# Pairing a minibinder with a strand of an acyl-CoA thioesterase

The surface we are looking at is a β-strand and a neighbouring helical patch on an acyl-CoA thioesterase from the PVC group of bacteria. A 66-residue minibinder covers it, laying its own third strand alongside the target's. Every structure and binding effect here is computed, not measured.

Here is the target: MTTPPAAIYVHRFAFPPTAEDENHHVNNVEYVRKLQEAAIAHTRHNGWSPEELHQHGWTWVVRSHHIEYLQPCRANQDIALLTWVANFKKIRSLRKYQFIRLADRAILANAQTDWIFLDAHRNRPIRIPPQVLAAYVIVTDAHAAHYATQICDT

And here is the starting binder: MKKKIYKVTKELYEYKGYLVADVSAYTKDGERKRAQVLVYMLDDREEALKEVEEFVEEFLEEVNKE

Modelled complex:
């Protein structure tokens, strides 16, 4: 069965109770973990899993994560984590994310990751190959915001 | 409605090769706005610190616009 590439990927989950800190709020490190999970799921969906990249001698590494926390979150709340690629610049990709609690449509957090594409054997940056670039459609913040309203309405 | 920050806390530390800043801005209406930045240092901690400081400034400016 052929699955078309996704411009915006939706990663649905709930944090487990073990993710909560002593104040009964989800720990910040758990958000960072979910960013990586969503990014990997998106790349896998679009045909460039970590395993497929490694077969070509390629890998992505994180340069930075930026997260803005807007509202607290508890374990077991149903969350849609939206993610998309905002741009590609030679060796870099800017990936953006939005955490949305489904029950009340609250935006819990906004994030972004700056990824660097590497030659995995030499461990040094290289230009993103055209076939990797071709797997994605660049998404604007406005498009992502519109898409988010549709997800929450279902 | 214009918010004004009356207190900022910033924790700066290193974690698994990243320079990390956890930032809280406290506004006069009683809210706490939080952000985190992690920048991989590679061989240049000074450049990573610059990126962290730029993010913190941008975050605080955004909070004051709200």
């Amino acid at each position: 069965m052929t699955t078309p590439p996704a411009a915006i990927y939706v990663h649905r989950f709930a944090f487990p109770p073990t993710a909560e800190d002593e104040n009964h709020h989800v720990n910040n490190v758990e958000y960072v973990r979910k960013l990586q999970e969503a990014a990997i799921a998106h790349t896998r969906h679009n045909g460039w899993s970590p395993e497929e990249l490694h077969q070509h001698g390629w890998t992505w590494v994180v340069r930075s994560h930026h997260i803005e926390y807007l509202q607290p979150c508890r374990a077991n709340q149903d969350i849609a984590l939206l993610t998309w690629v905002a741009n590609f610049k030679k060796i870099r990709s800017l990936r953006k994310y939005q955490f949305i609690r489904l029950a009340d449509r609250a935006i819990l957090a906004n994030a972004q990751t700056d990824w660097i594409f590497l030659d995995a054997h030499r461990n040094r940056p290289i230009r993103i190959p055209p076939q990797v670039l071709a797997a994605y459609v660049i998404v604007t913040d406005a498009h992502a915001a519109h898409y988010a309203t549709q997800i929450c309405d279902t | 409605m214009k918010k004004k920050i009356y207190k900022v806390t910033k924790e700066l530390y290193e974690y698994k090769g990243y320079l990390v800043a956890d930032v809280s801005a406290y506004t006069k209406d009683g809210e706490r706005k939080r952000a985190q930045v992690l920048v991989y240092m590679l061989d240049d901690r000074e450049e990573a610190l610059k990126e962290v400081e730029e993010f913190v400034e941008e975050f605080l400016e955004e909070v004051n616009k709200e």

Every swap is in the binder. We compare each variant with the reference, meaning the best design so far, and carry its swaps forward only if it becomes the new reference.

## R to T at position 34 and A to E at position 35

In this variant, predicted recognition of the target is far poorer. On the reference's third strand, R34 hydrogen-bonds to target N28 and meets target Y69 through both backbone pairing and packing, while A35 only grazes the target. The variant has no reliable modelled placement, and we cannot separate the effects of the two swaps.

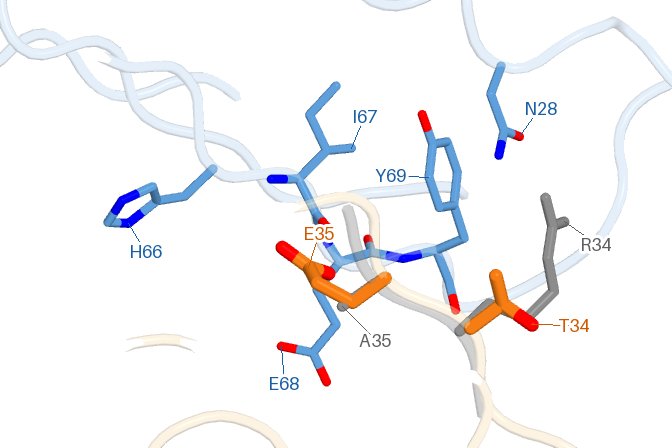
The swaps R to T at position 34 and A to E at position 35 are laid onto the reference pose, with old side chains gray, new ones orange, and target N28 and H66 through Y69 blue. Here and below, any dashes link polar atoms that lie close in one sampled model; only those that persist from model to model count as bonds in the text.

## Q to R at position 36 and E to R at position 51

Swap in both arginines and we get a far weaker predicted binder, with no dependable pose. In the reference, binder Q36 pairs its backbone with target I67, and E51, on the binder's helix, forms a salt bridge with target R63. Turning that attraction into repulsion could be costly, but either swap may be responsible.

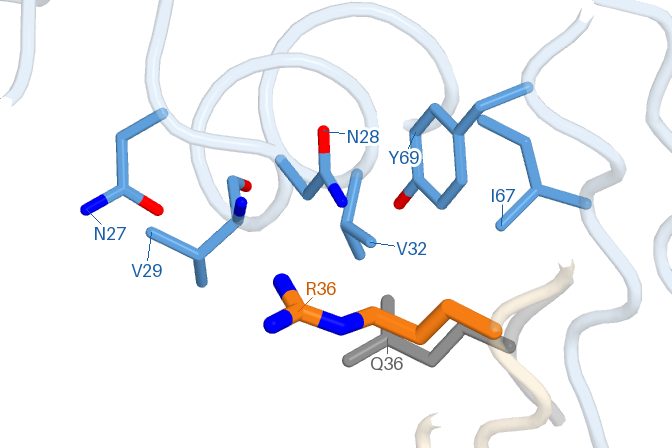
Q to R at position 36 is shown with target N28, V29, V32, I67 and Y69.

## Y to N at position 40

With asparagine in place, the target is predicted to be engaged far better, and this becomes our reference. Like the tyrosine, this third-strand residue pairs with and rests against target R63. It gives up another hydrogen bond to R63 and makes one to the backbone of target V62, which a short amide may be well shaped to reach. Elsewhere, binder Y18 gains contact with target H65, and binder K16 approaches the similarly charged target R33.

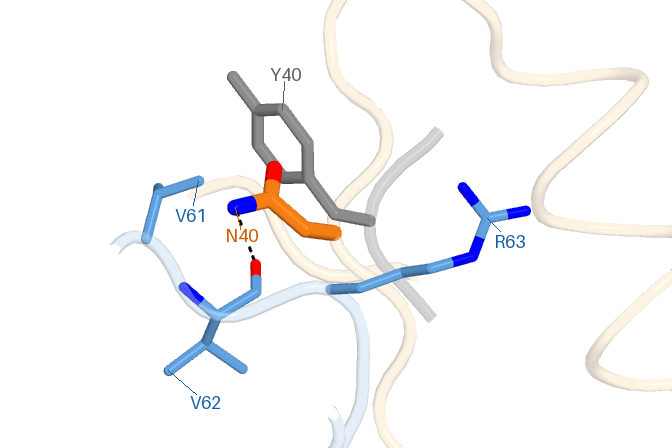
Y to N at position 40 appears beside target V61, V62 and R63.

## R to P at position 34

Modelled in complex with the target, the proline variant seems a weaker binder. The backbone bond to target Y69 survives, but the packing against that residue and the hydrogen bond to target N28 disappear. Proline also restricts the backbone in a way that strands generally tolerate poorly.

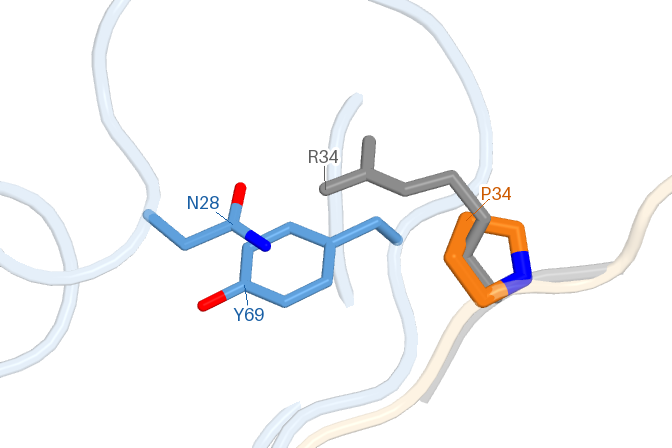
R to P at position 34 is drawn with target N28 and Y69.

## R to N at position 34

Against the target, this variant is predicted to perform on par with the reference, so arginine stays. Asparagine keeps the pairing and packing with target Y69 but lacks the bond to target N28. That bond therefore looks dispensable, and its loss is unlikely to explain the proline result.

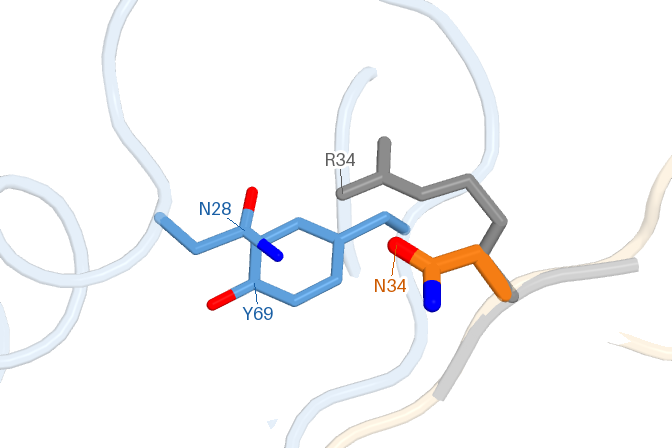
R to N at position 34 is drawn with target N28 and Y69.

## Q to F at position 36

The binder with phenylalanine here is a far weaker predicted hit than the reference. The backbone still pairs with target I67, and the ring lies against target V29, V32, I67 and Y69. But glutamine's hydrogen bond to target Y69 is gone, and binder Y15, Y18 and R34 lose their respective contacts with target V29, H65 and N28. The bulky ring may be making room for itself at its neighbours' expense.

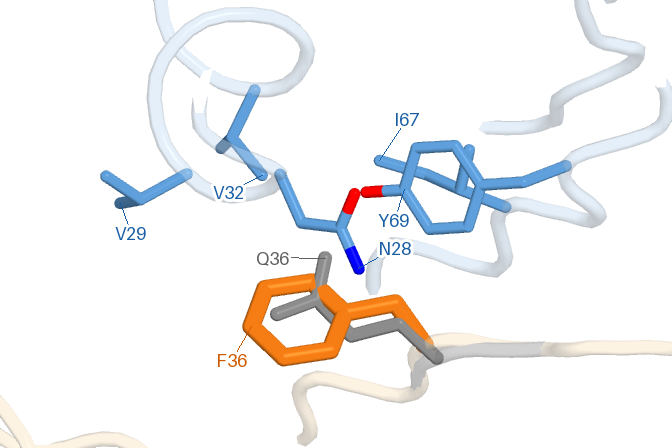
Q to F at position 36 sits among target N28, V29, V32, I67 and Y69.

## F to W at position 59

In the tryptophan variant, computed recognition is better, giving us a new reference. Phenylalanine on the binder's helix leans against target E68, whereas tryptophan only brushes it, and binder A35 loses its packing there too. These contacts do not explain the gain.

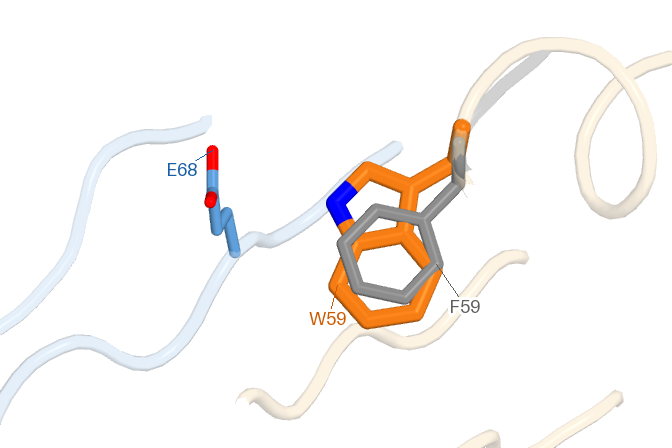
F to W at position 59 appears next to target E68.

## R to P at position 34, alongside W59

Put proline into this reference and the binder ends up weaker in the prediction. This time both pairing and packing with target Y69 remain, the bond to target N28 goes, and binder A35 regains contact with target E68. Lost packing on Y69 therefore cannot be the whole story, which points toward proline's backbone constraint.

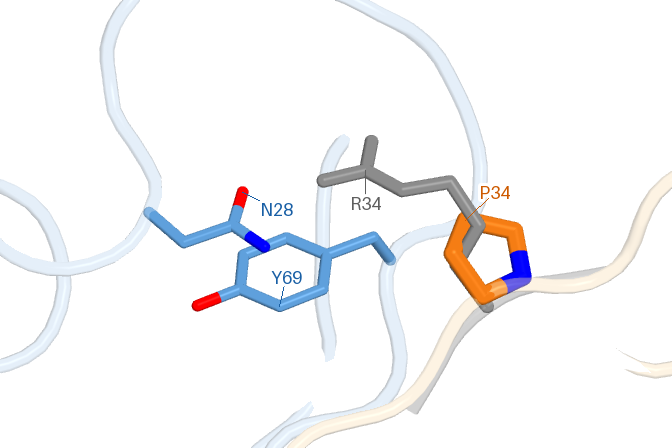
R to P at position 34 is shown near target N28 and Y69.

## V to A at position 37

With alanine in the third strand, the target is expected to be engaged about as well as before, and we keep valine. Valine rests on target H66, while alanine only skims target H65 and H66. That packing apparently contributes little.

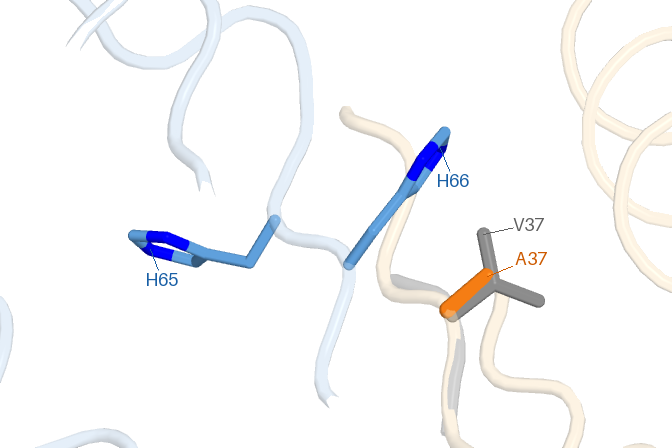
V to A at position 37 is shown with target H65 and H66.

## Y to Q at position 15

The glutamine variant, modelled on the target, seems no different as a binder, so the reference stands. Tyrosine reaches from the binder's first strand to target V29, but glutamine finds no lasting partner. Binder K16 also leaves the vicinity of target R33, so the two effects may be small or may cancel.

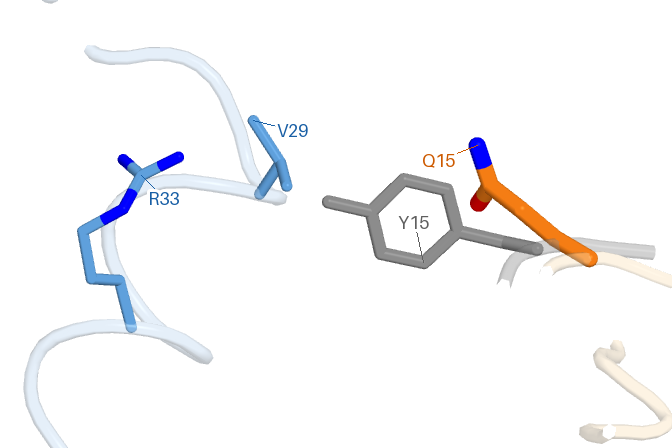
Y to Q at position 15 appears with target V29 and R33.

## L to S at position 38

Against the target, the serine variant is computed to perform far worse. Backbone pairing with target H65 persists, but leucine's packing against target V32 and H65 vanishes. Binder Q36 also loses its hydrogen bond to target Y69, and binder K16 is no longer near target R33. A small polar side chain probably cannot supply the hydrophobic support this part of the strand needs.

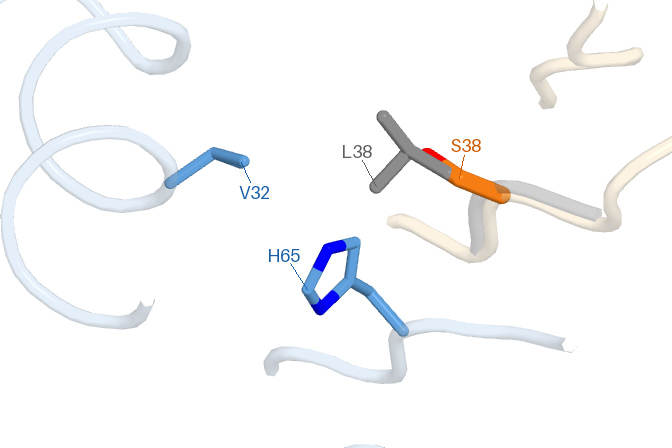
L to S at position 38 is drawn beside target V32 and H65.

## A to S at position 35 and L to F at position 42

The binder with both swaps is a stronger predicted hit and becomes the reference. Serine, like alanine, makes only glancing contact from the strand. In the binder's loop, leucine has no consistent partner, whereas phenylalanine settles against target V61 and R63. Meanwhile, binder V37 loses its packing on target H66. The new aromatic contact is a plausible source of the gain, but neither swap is tested alone.

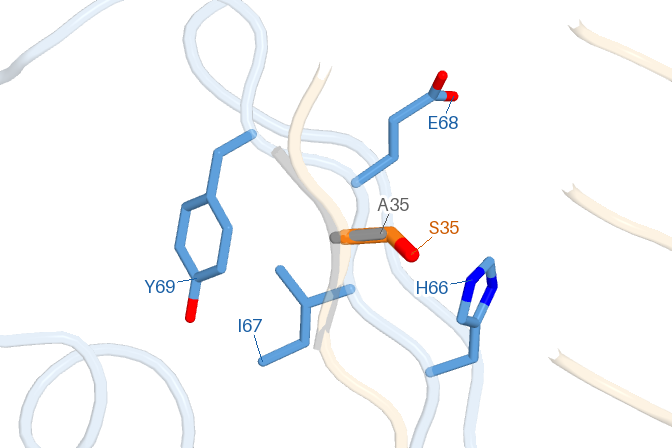
A to S at position 35 is shown along target H66, I67, E68 and Y69.

## F to I at position 55

In the isoleucine variant, predicted recognition is essentially unchanged, and phenylalanine stays. In this reference, F55 on the binder's helix hardly reaches target S64 and Q112. Isoleucine contacts target H66, as binder V37 now does again, but binder E51 comes near the similarly negative target D114. Repulsion may offset the added packing.

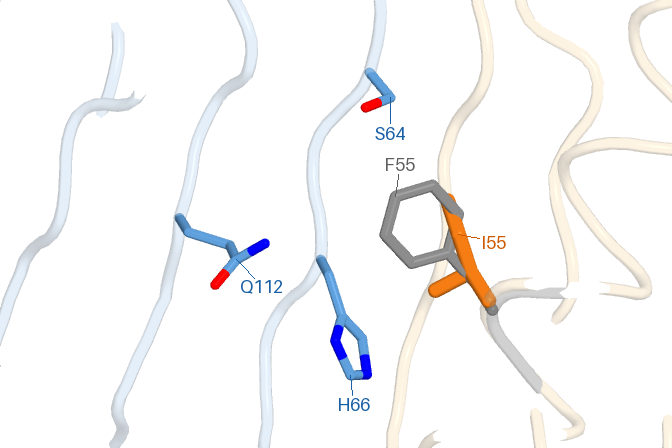
F to I at position 55 appears with target S64, H66 and Q112.

## R to P at position 34, alongside S35 and F42

Swap in proline here and predicted binding is again weaker. The contacts with target Y69 hold, and the bond to target N28 is lost. Binder S35 and W59 gain packing on target E68, and binder V37 on target H66, yet these additions apparently do not compensate for a proline in the strand.

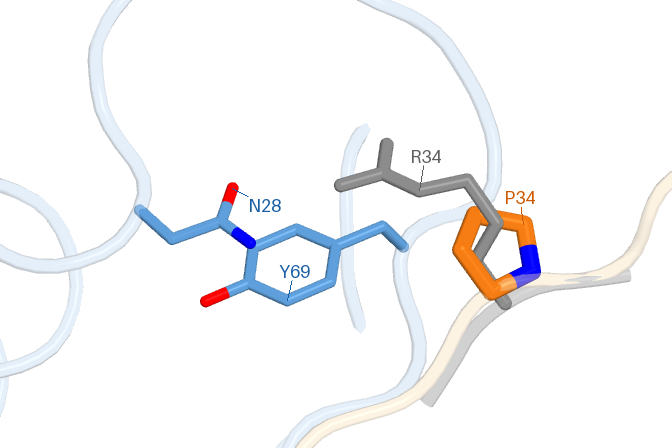
R to P at position 34 is seen beside target N28 and Y69.

## N to Y at position 40

With tyrosine restored, the target is engaged less well in the model, so asparagine remains. The hydrogen bond to the backbone of target V62 gives way to the earlier one with target R63, and binder V39 gains contact with target S64. This reversal supports the idea that reaching the V62 backbone matters.

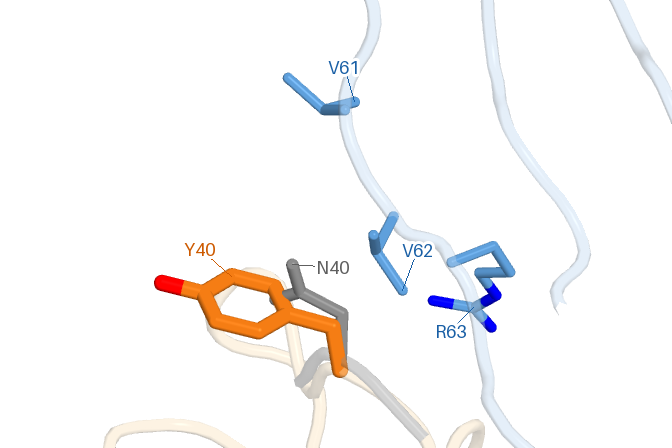
N to Y at position 40 is drawn with target V61, V62 and R63.

## K to E at position 16

Modelled with the target, the glutamate variant seems to bind much like the reference, and we retain lysine. The swap removes a positive charge from a binder loop near target R33, but glutamate forms no stable contact in return. Any repulsion there is probably minor.

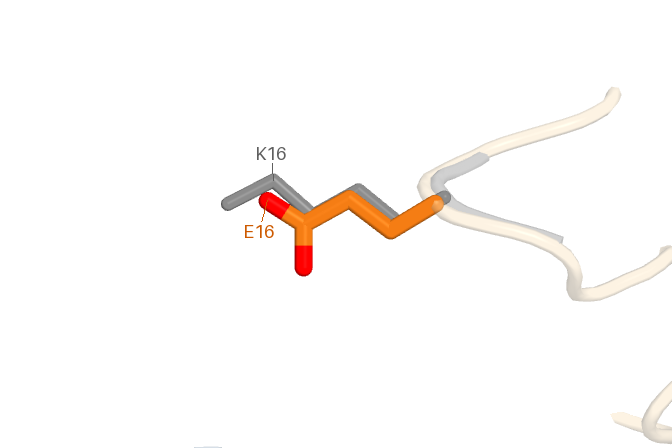
K to E at position 16 is shown with no target residue near enough to draw.

## What this target wants from a binder

The best design overall carries A to S at position 35, Y to N at position 40, L to F at position 42 and F to W at position 59. It is predicted to bind far better than the starting design, with a confidently modelled interface.

Here is its sequence: MKKKIYKVTKELYEYKGYLVADVSAYTKDGERKRSQVLVNMFDDREEALKEVEEFVEEWLEEVNKE

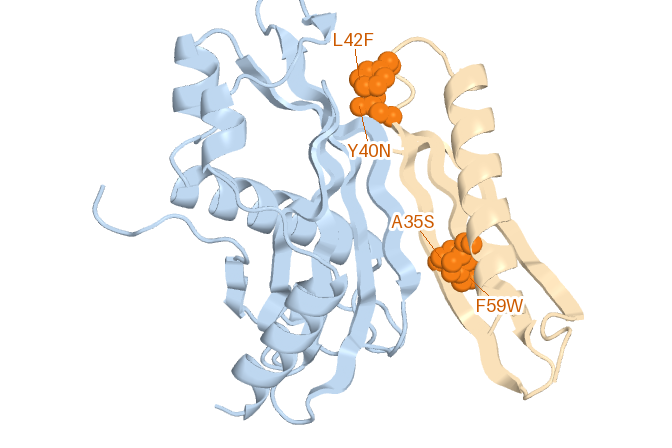
The whole final complex is shown with the target pale blue, the binder pale orange and the side chains that differ from the start as orange spheres.

The predictions favor a binder strand whose positions 34, 36, 38 and 40 pair with the backbones of target Y69, I67, H65 and R63. Along it, they accept arginine or asparagine at 34, and prefer a polar glutamine at 36, a hydrophobic leucine at 38, and a short asparagine at 40 that reaches the backbone of target V62.

Around that strand, they favor tryptophan at binder position 59, which in the final model lies against target H66 and hydrogen-bonds to target E68. They also favor phenylalanine at 42 together with serine at 35. Binder E51 keeps its salt bridge to target R63, although its value is never isolated. Binder positions 15, 16, 37 and 55 tolerate the swaps tried.

The predictions argue against proline at 34, phenylalanine at 36, serine at 38 and tyrosine at 40, as well as threonine at 34 with glutamate at 35, or arginines at both 36 and 51. Above all, they favor side chains that suit the paired strand, since extra contacts alone do not reliably improve predicted binding.